Interviewer: The target is a bacterial alkylhydroperoxidase: MKLRIKLSENGNSPFEKLIGHNNEILQKWIELESAVFNNSSLSNNLLEQVRRTLAFGNECEYCMVKGGKPNLNEEQIREQIATAFAETYALDHRSIVESHFSTLKEVFSDKEISELCSFISFITACQKLGRIYNLTEEFQENKLTTIKELKNNFC

The starting design is a 73-residue minibinder: GMSPEEKRQALLLAFQMLGEPKPLSEEQKRRIAAIMASPAFEEQFRKLADALSPEARAQLEEGKERWKAKAAQ

Where do they meet?

Designer: On a mostly helical stretch of the target, where nonpolar Ile77, Ile81, Ala84 and Phe85 lie among polar Gln80, Ser99, His100 and Thr103 and acidic Glu74, Glu87 and Glu106. None of these binders has been made or tested, so structures and outcomes alike are predictions.

Interviewer: Each mutant faces the best design so far, the incumbent. In the binder's third helix, Ala51 rests against target Ile77. A51Q: keep or toss?

Designer: Either. Predicted binding is about the same, so alanine stays. Glutamine still meets Ile77 but finds no new partner, and binder Ser53 loses its backbone hydrogen bond to target Glu106.

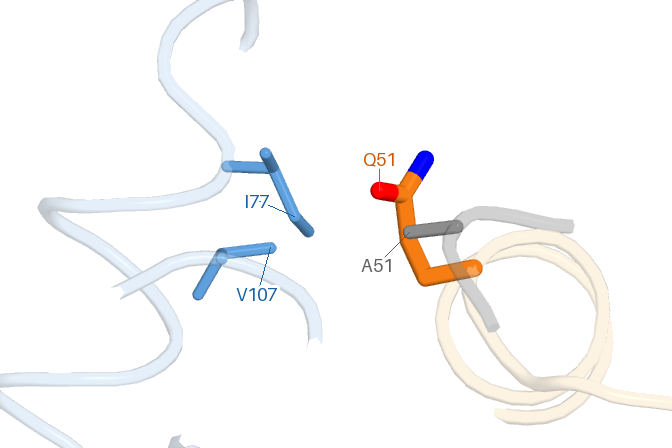
A51Q, with the old side chain in gray, the new one in orange, and target Ile77 and Val107 in blue. These views use one predicted model apiece and draw its polar contacts as dashes; the text counts only contacts that most of the models share.

Interviewer: Leu18, in the binder's first helix, lies against target Ser99, His100 and Thr103. Evaluate the effect of L18F on affinity.

Designer: Predicted affinity decreases sharply. Phenylalanine keeps those partners, but binder Phe15 loses its backbone hydrogen bond to target His100. The ring may fit poorly enough to disturb its neighbor.

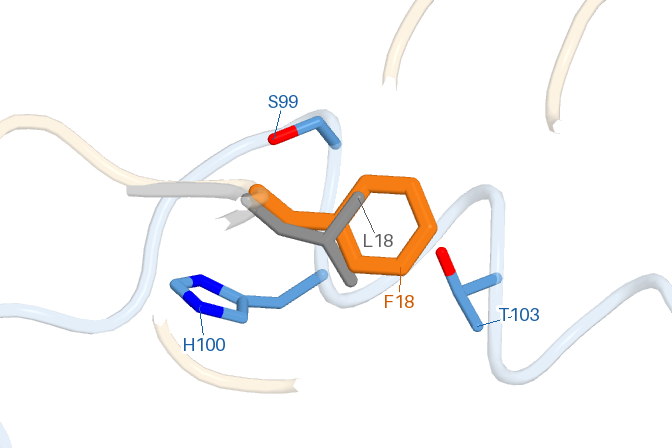
L18F beside target Ser99, His100 and Thr103.

Interviewer: Gln44, in the binder's third helix, only grazes target Gln80. Does Q44H retain less affinity than the incumbent?

Designer: Yes, it is predicted to retain less. Histidine also just grazes Gln80, but binder Glu43 ends up near target Glu74, binder Lys47 loses its hydrogen bond to that residue's backbone, and binder Leu52 leaves target Thr103. The cost seems indirect, arising from charge repulsion and lost contacts.

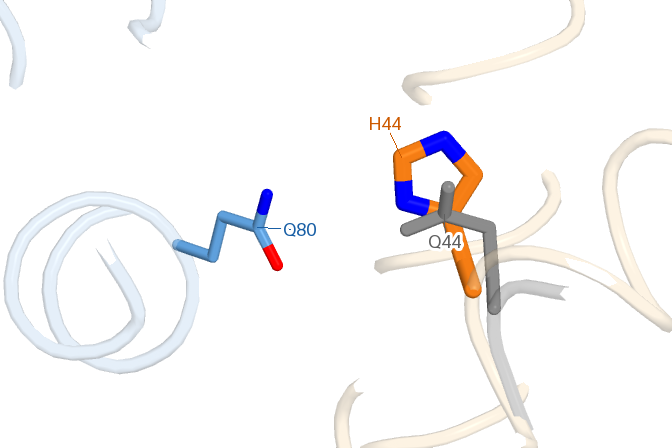
Q44H beside target Gln80.

Interviewer: Phe15, in the binder's first helix, nestles among target Ala84, Phe85, Thr88, His100 and Thr103. F15D: keep or toss?

Designer: Toss; predicted binding worsens greatly. The mutant cannot be placed reliably on the target, so its contacts are unknown. A short, charged aspartate is presumably a poor substitute for a large ring on this partly nonpolar surface.

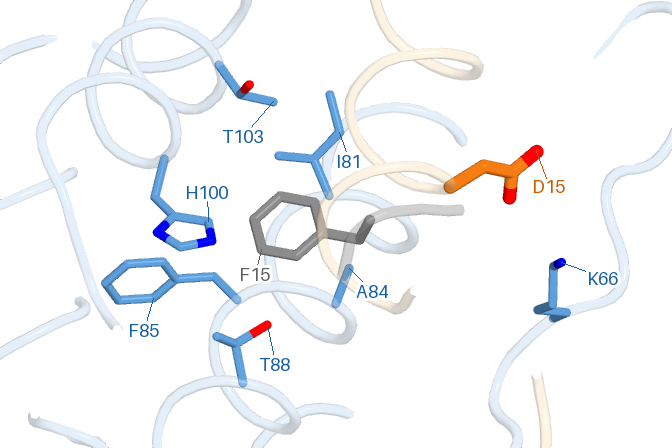
F15D with target Ala84, Phe85, Thr88, His100 and Thr103.

Interviewer: Ala56, in the binder's fourth helix, scarcely reaches target Glu106. How does A56L affect affinity?

Designer: Predicted affinity increases, and this mutant becomes the incumbent. Leucine reaches target Ser99, Ser102, Thr103 and Glu106. Even polar residues have carbon atoms to pack against, and covering them probably explains the gain.

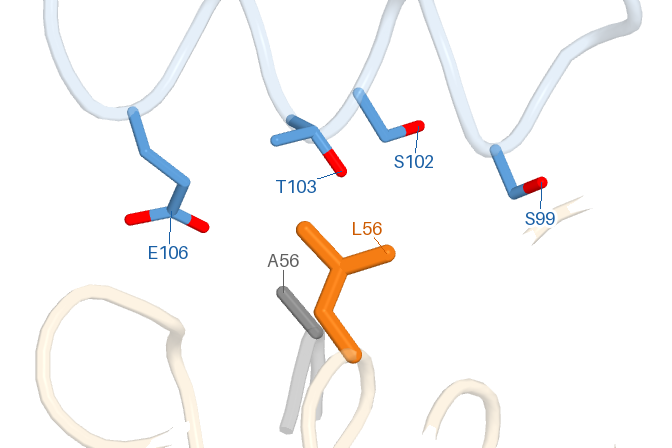
A56L with target Ser99, Ser102, Thr103 and Glu106.

Interviewer: Lys47, in the binder's third helix, hydrogen-bonds to the backbone of target Glu74. Does K47R retain less affinity than the incumbent?

Designer: No, it is predicted to retain about the same, and lysine stays. Arginine keeps that bond and adds one to target Gln80, which may merely replace a bond to water.

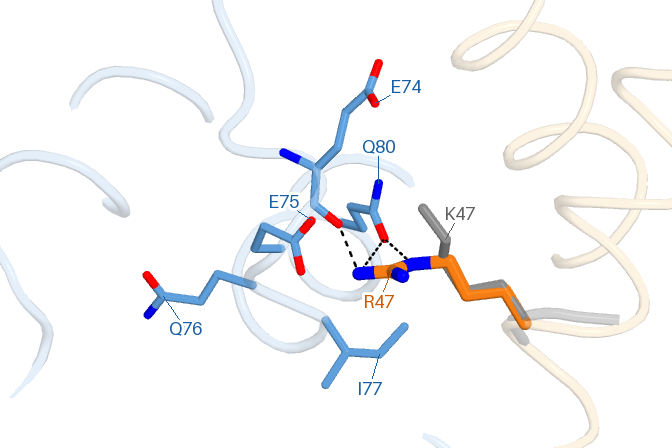
K47R with target Glu74, Glu75, Gln76, Ile77 and Gln80.

Interviewer: Back to binder Leu18, against target Ser99, His100 and Thr103. L18R: keep or toss?

Designer: Toss; modelled binding is far worse. Arginine adds hydrogen bonds to Thr103 and the Ser99 backbone, but binder Arg8 loses its salt bridge to target Glu87, and binder Lys22 nears the like-charged target Arg94. As with L18F, the bond from binder Phe15 to target His100 disappears, suggesting that larger side chains here unsettle the helix.

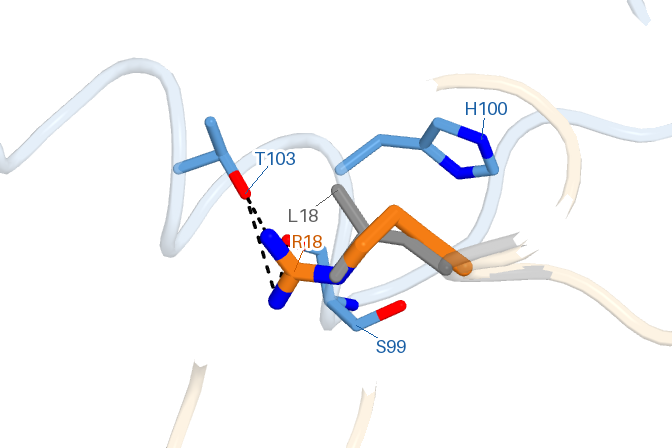
L18R beside target Ser99, His100 and Thr103.

Interviewer: Lys7, in the binder's first helix, leans on target Glu74 and forms a salt bridge with it. Evaluate K7I.

Designer: There is no discernible effect on predicted affinity, so lysine stays. Isoleucine makes no lasting contact, while binder Leu11 picks up target Ala84. The salt bridge may be worth little.

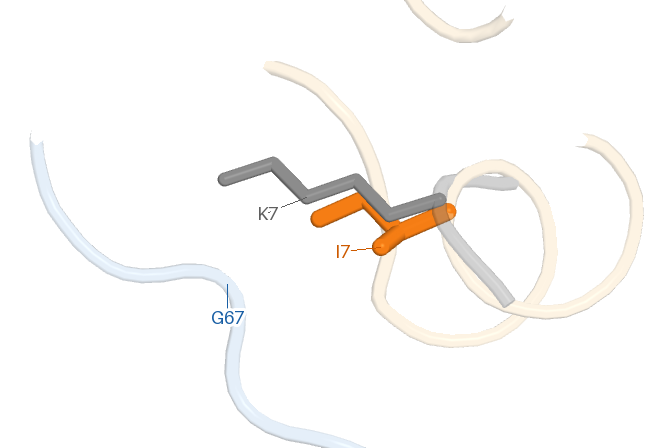
K7I near target Gly67, with the old binder laid onto the new pose.

Interviewer: Next door, binder Arg8 forms a salt bridge with target Glu87. Does R8L retain less affinity than the incumbent?

Designer: Yes, far less in the prediction. Leucine cannot pair with the glutamate and finds no stable partner. This charge pair probably helps hold the first helix in position.

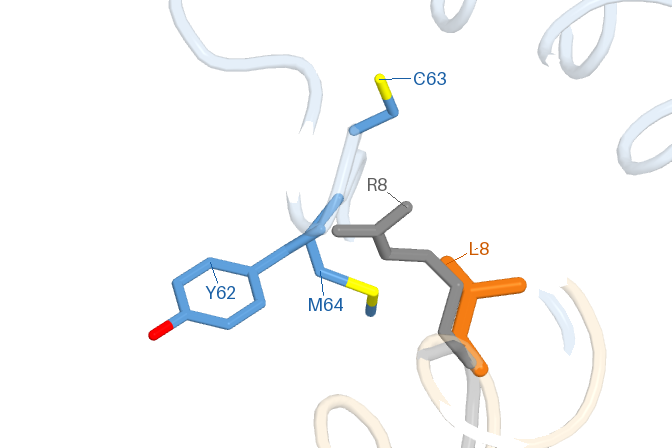
R8L near target Tyr62, Cys63 and Met64, with the old binder laid onto the new pose.

Interviewer: Leu52, in a binder loop, touches target Thr103. L52H: keep or toss?

Designer: Toss; computed binding worsens greatly. Histidine still touches Thr103 and even hydrogen-bonds to it, but binder Ser53 loses a hydrogen bond to target Glu106. A flat, polar ring likely fits this spot less well than leucine.

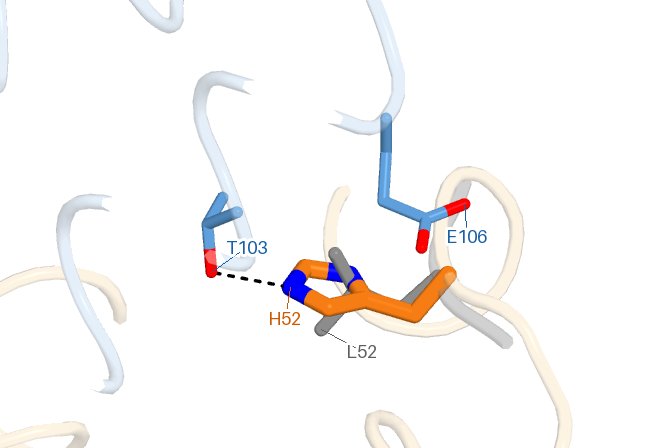
L52H beside target Thr103 and Glu106.

Interviewer: Leu11, in the binder's first helix, sits against target Gln80. What does L11F do to affinity?

Designer: Predicted affinity increases, so L11F joins A56L in the incumbent. The ring spans target Ile77, Gln80, Ile81 and Ala84. Target Gln80 also gains a hydrogen bond from binder Gln44 and contact with binder Lys47. Fuller coverage of the nonpolar patch is the likely benefit.

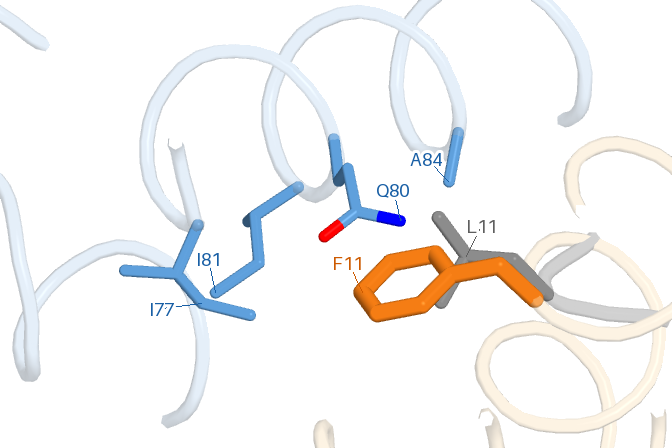
L11F with target Ile77, Gln80, Ile81 and Ala84.

Interviewer: Binder Phe15 still contacts target Ala84, Phe85, Thr88, His100 and Thr103. Does F15V retain less affinity than the incumbent?

Designer: Yes, it is predicted to retain far less. Valine keeps the backbone hydrogen bond to His100, but its side chain reaches only Ala84. Taken with F15D, this suggests the position needs size as well as nonpolar character.

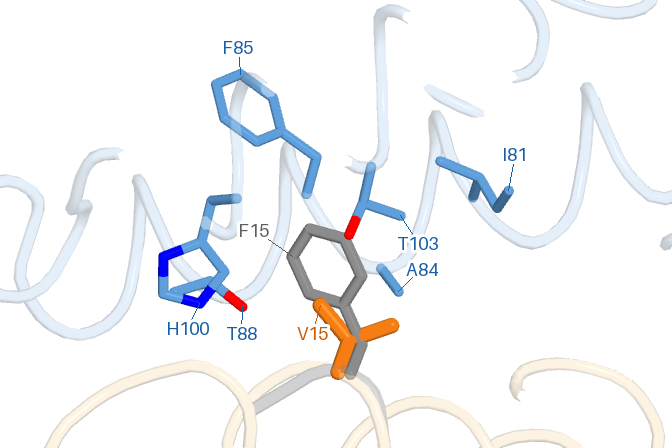
F15V with target Ala84, Phe85, Thr88, His100 and Thr103.

Interviewer: Binder Leu56 covers target Ser99, Ser102, Thr103 and Glu106. L56F: keep or toss?

Designer: Toss; predicted binding worsens. The ring touches only Ser102, and binder Ser53 loses its backbone hydrogen bond to target Glu106. Leucine seems to fit a space that alanine underfills and phenylalanine cannot settle into.

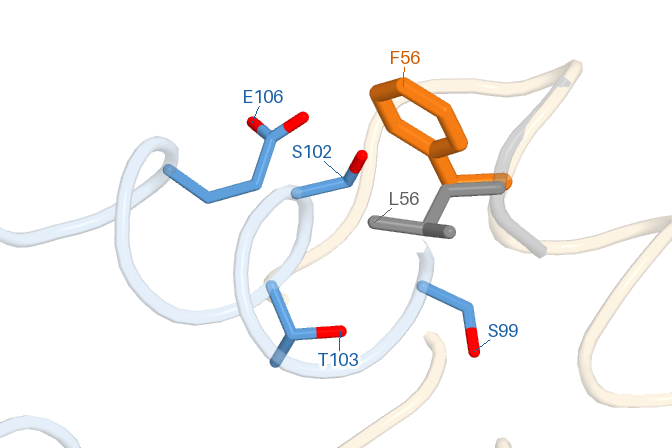
L56F with target Ser99, Ser102, Thr103 and Glu106.

Interviewer: Return to binder Lys7 and its salt bridge with target Glu74. Evaluate K7V.

Designer: Computed affinity shows no discernible shift, and the incumbent stands. Valine gives up Glu74 and only brushes target Gln80, again suggesting that the bridge is dispensable.

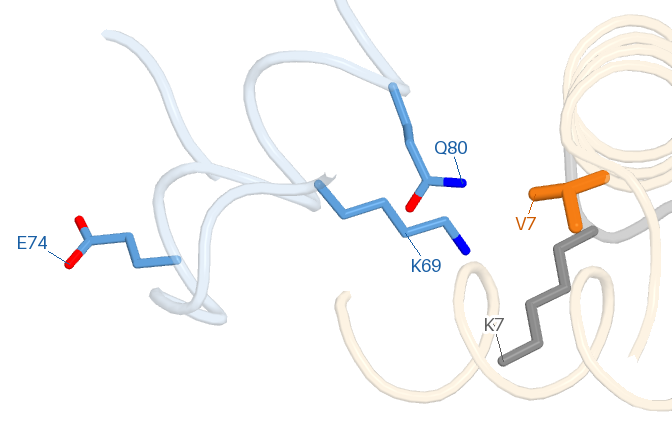
K7V with target Lys69, Glu74 and Gln80.

Interviewer: K7R preserves the positive charge that pairs with target Glu74. Does that mutant retain less affinity?

Designer: No, about the same is expected, so lysine stays. Despite its charge, arginine forms no persistent contact with the target. This position apparently contributes little.

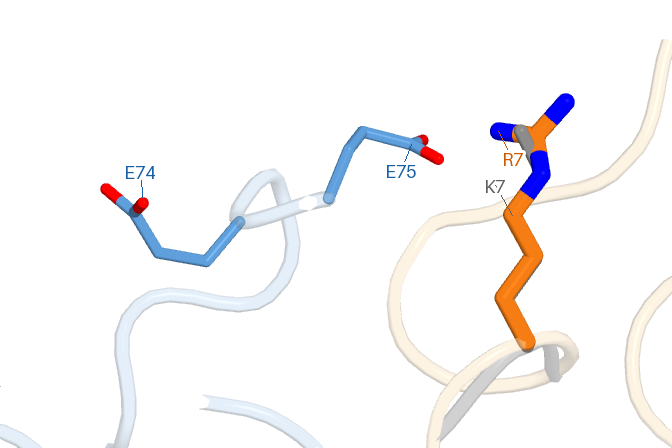
K7R beside target Glu74 and Glu75.

Interviewer: Lys22, in a binder loop, makes a salt bridge with target Asp92. K22R: keep or toss?

Designer: Either. Predicted binding is essentially unaffected, and lysine remains. Arginine holds neither Asp92 nor another partner. Perhaps water competes well for this pair of charges, leaving little to lose.

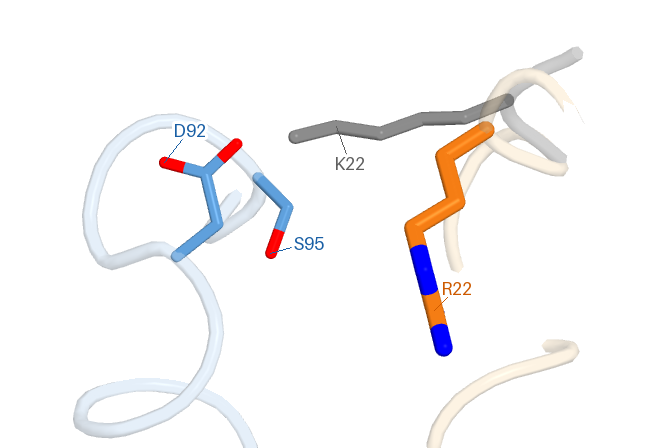
K22R beside target Asp92 and Ser95.

Interviewer: Binder Ala51 still rests on target Ile77. Evaluate the effect of A51E.

Designer: Modelled affinity hardly moves, so alanine stays. Glutamate keeps the Ile77 contact, while binder Ser53 loses a hydrogen bond to target Glu106. As with glutamine, the extra length seems to add nothing.

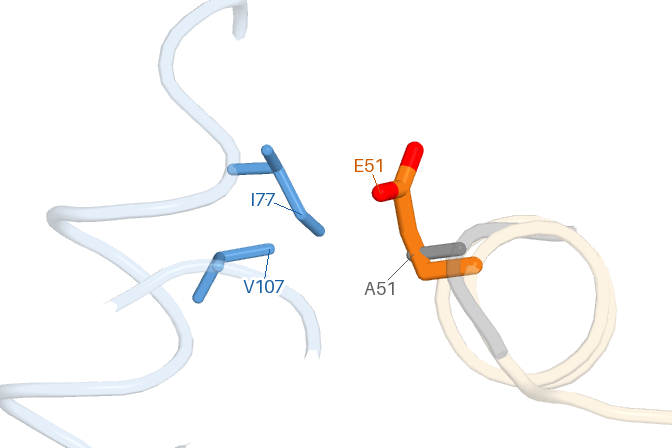
A51E beside target Ile77 and Val107.

Interviewer: Binder Phe11 spans target Ile77, Gln80, Ile81 and Ala84. Does F11E retain less affinity than the incumbent?

Designer: Yes, far less by prediction. Glutamate touches and hydrogen-bonds to Gln80 but abandons the nonpolar residues. Binder Leu12 also leaves target Ala84, and binder Gln44 and Lys47 lose their hydrogen bonds to target Gln80. A polar bond probably cannot repay the loss of the ring's packing.

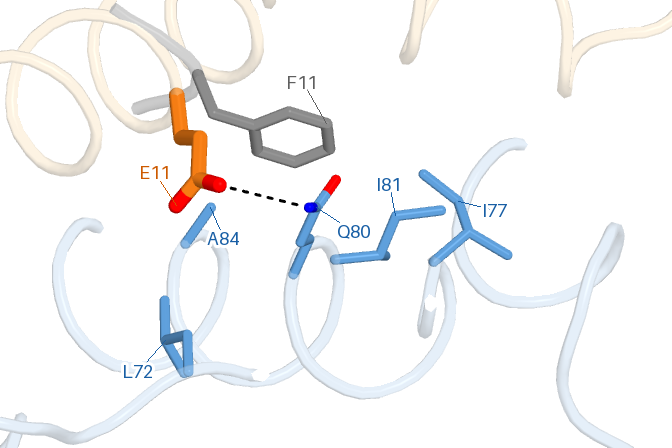
F11E with target Leu72, Ile77, Gln80, Ile81 and Ala84.

Interviewer: Which design comes out best overall?

Designer: The one carrying L11F/A56L: GMSPEEKRQAFLLAFQMLGEPKPLSEEQKRRIAAIMASPAFEEQFRKLADALSPELRAQLEEGKERWKAKAAQ

It is predicted to bind far better than the starting design, and its interface is modelled with confidence.

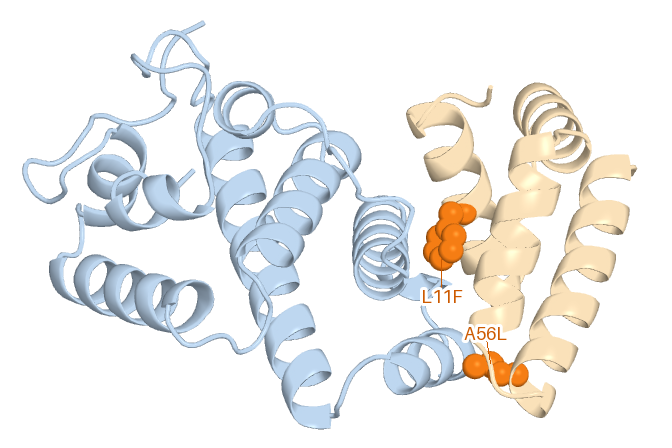
The final complex, with the target in pale blue, the binder in pale orange, and the L11F/A56L side chains as orange spheres.

Interviewer: So what does this target want from a binder?

Designer: The predictions favor nonpolar side chains sized to their patches. On the binder's first helix, that means phenylalanine at 11, over target Ile77, Gln80, Ile81 and Ala84, and another at 15, reaching from target Phe85 to His100. Around target Thr103, they favor leucines at binder positions 18, 52 and 56.

They also favor keeping binder Arg8 paired with target Glu87. Other salt bridges appear to matter less, since binder positions 7 and 22 give theirs up without a clear cost. Binder positions 47 and 51 tolerate the changes tried, while 44 does better with glutamine than histidine.

The changes to avoid, by these predictions, are acidic residues at binder positions 11 and 15, a small side chain at 15, bulkier ones at 18 and 56, and histidine at 52. A new hydrogen bond is no reason to give up a nonpolar side chain that already fits.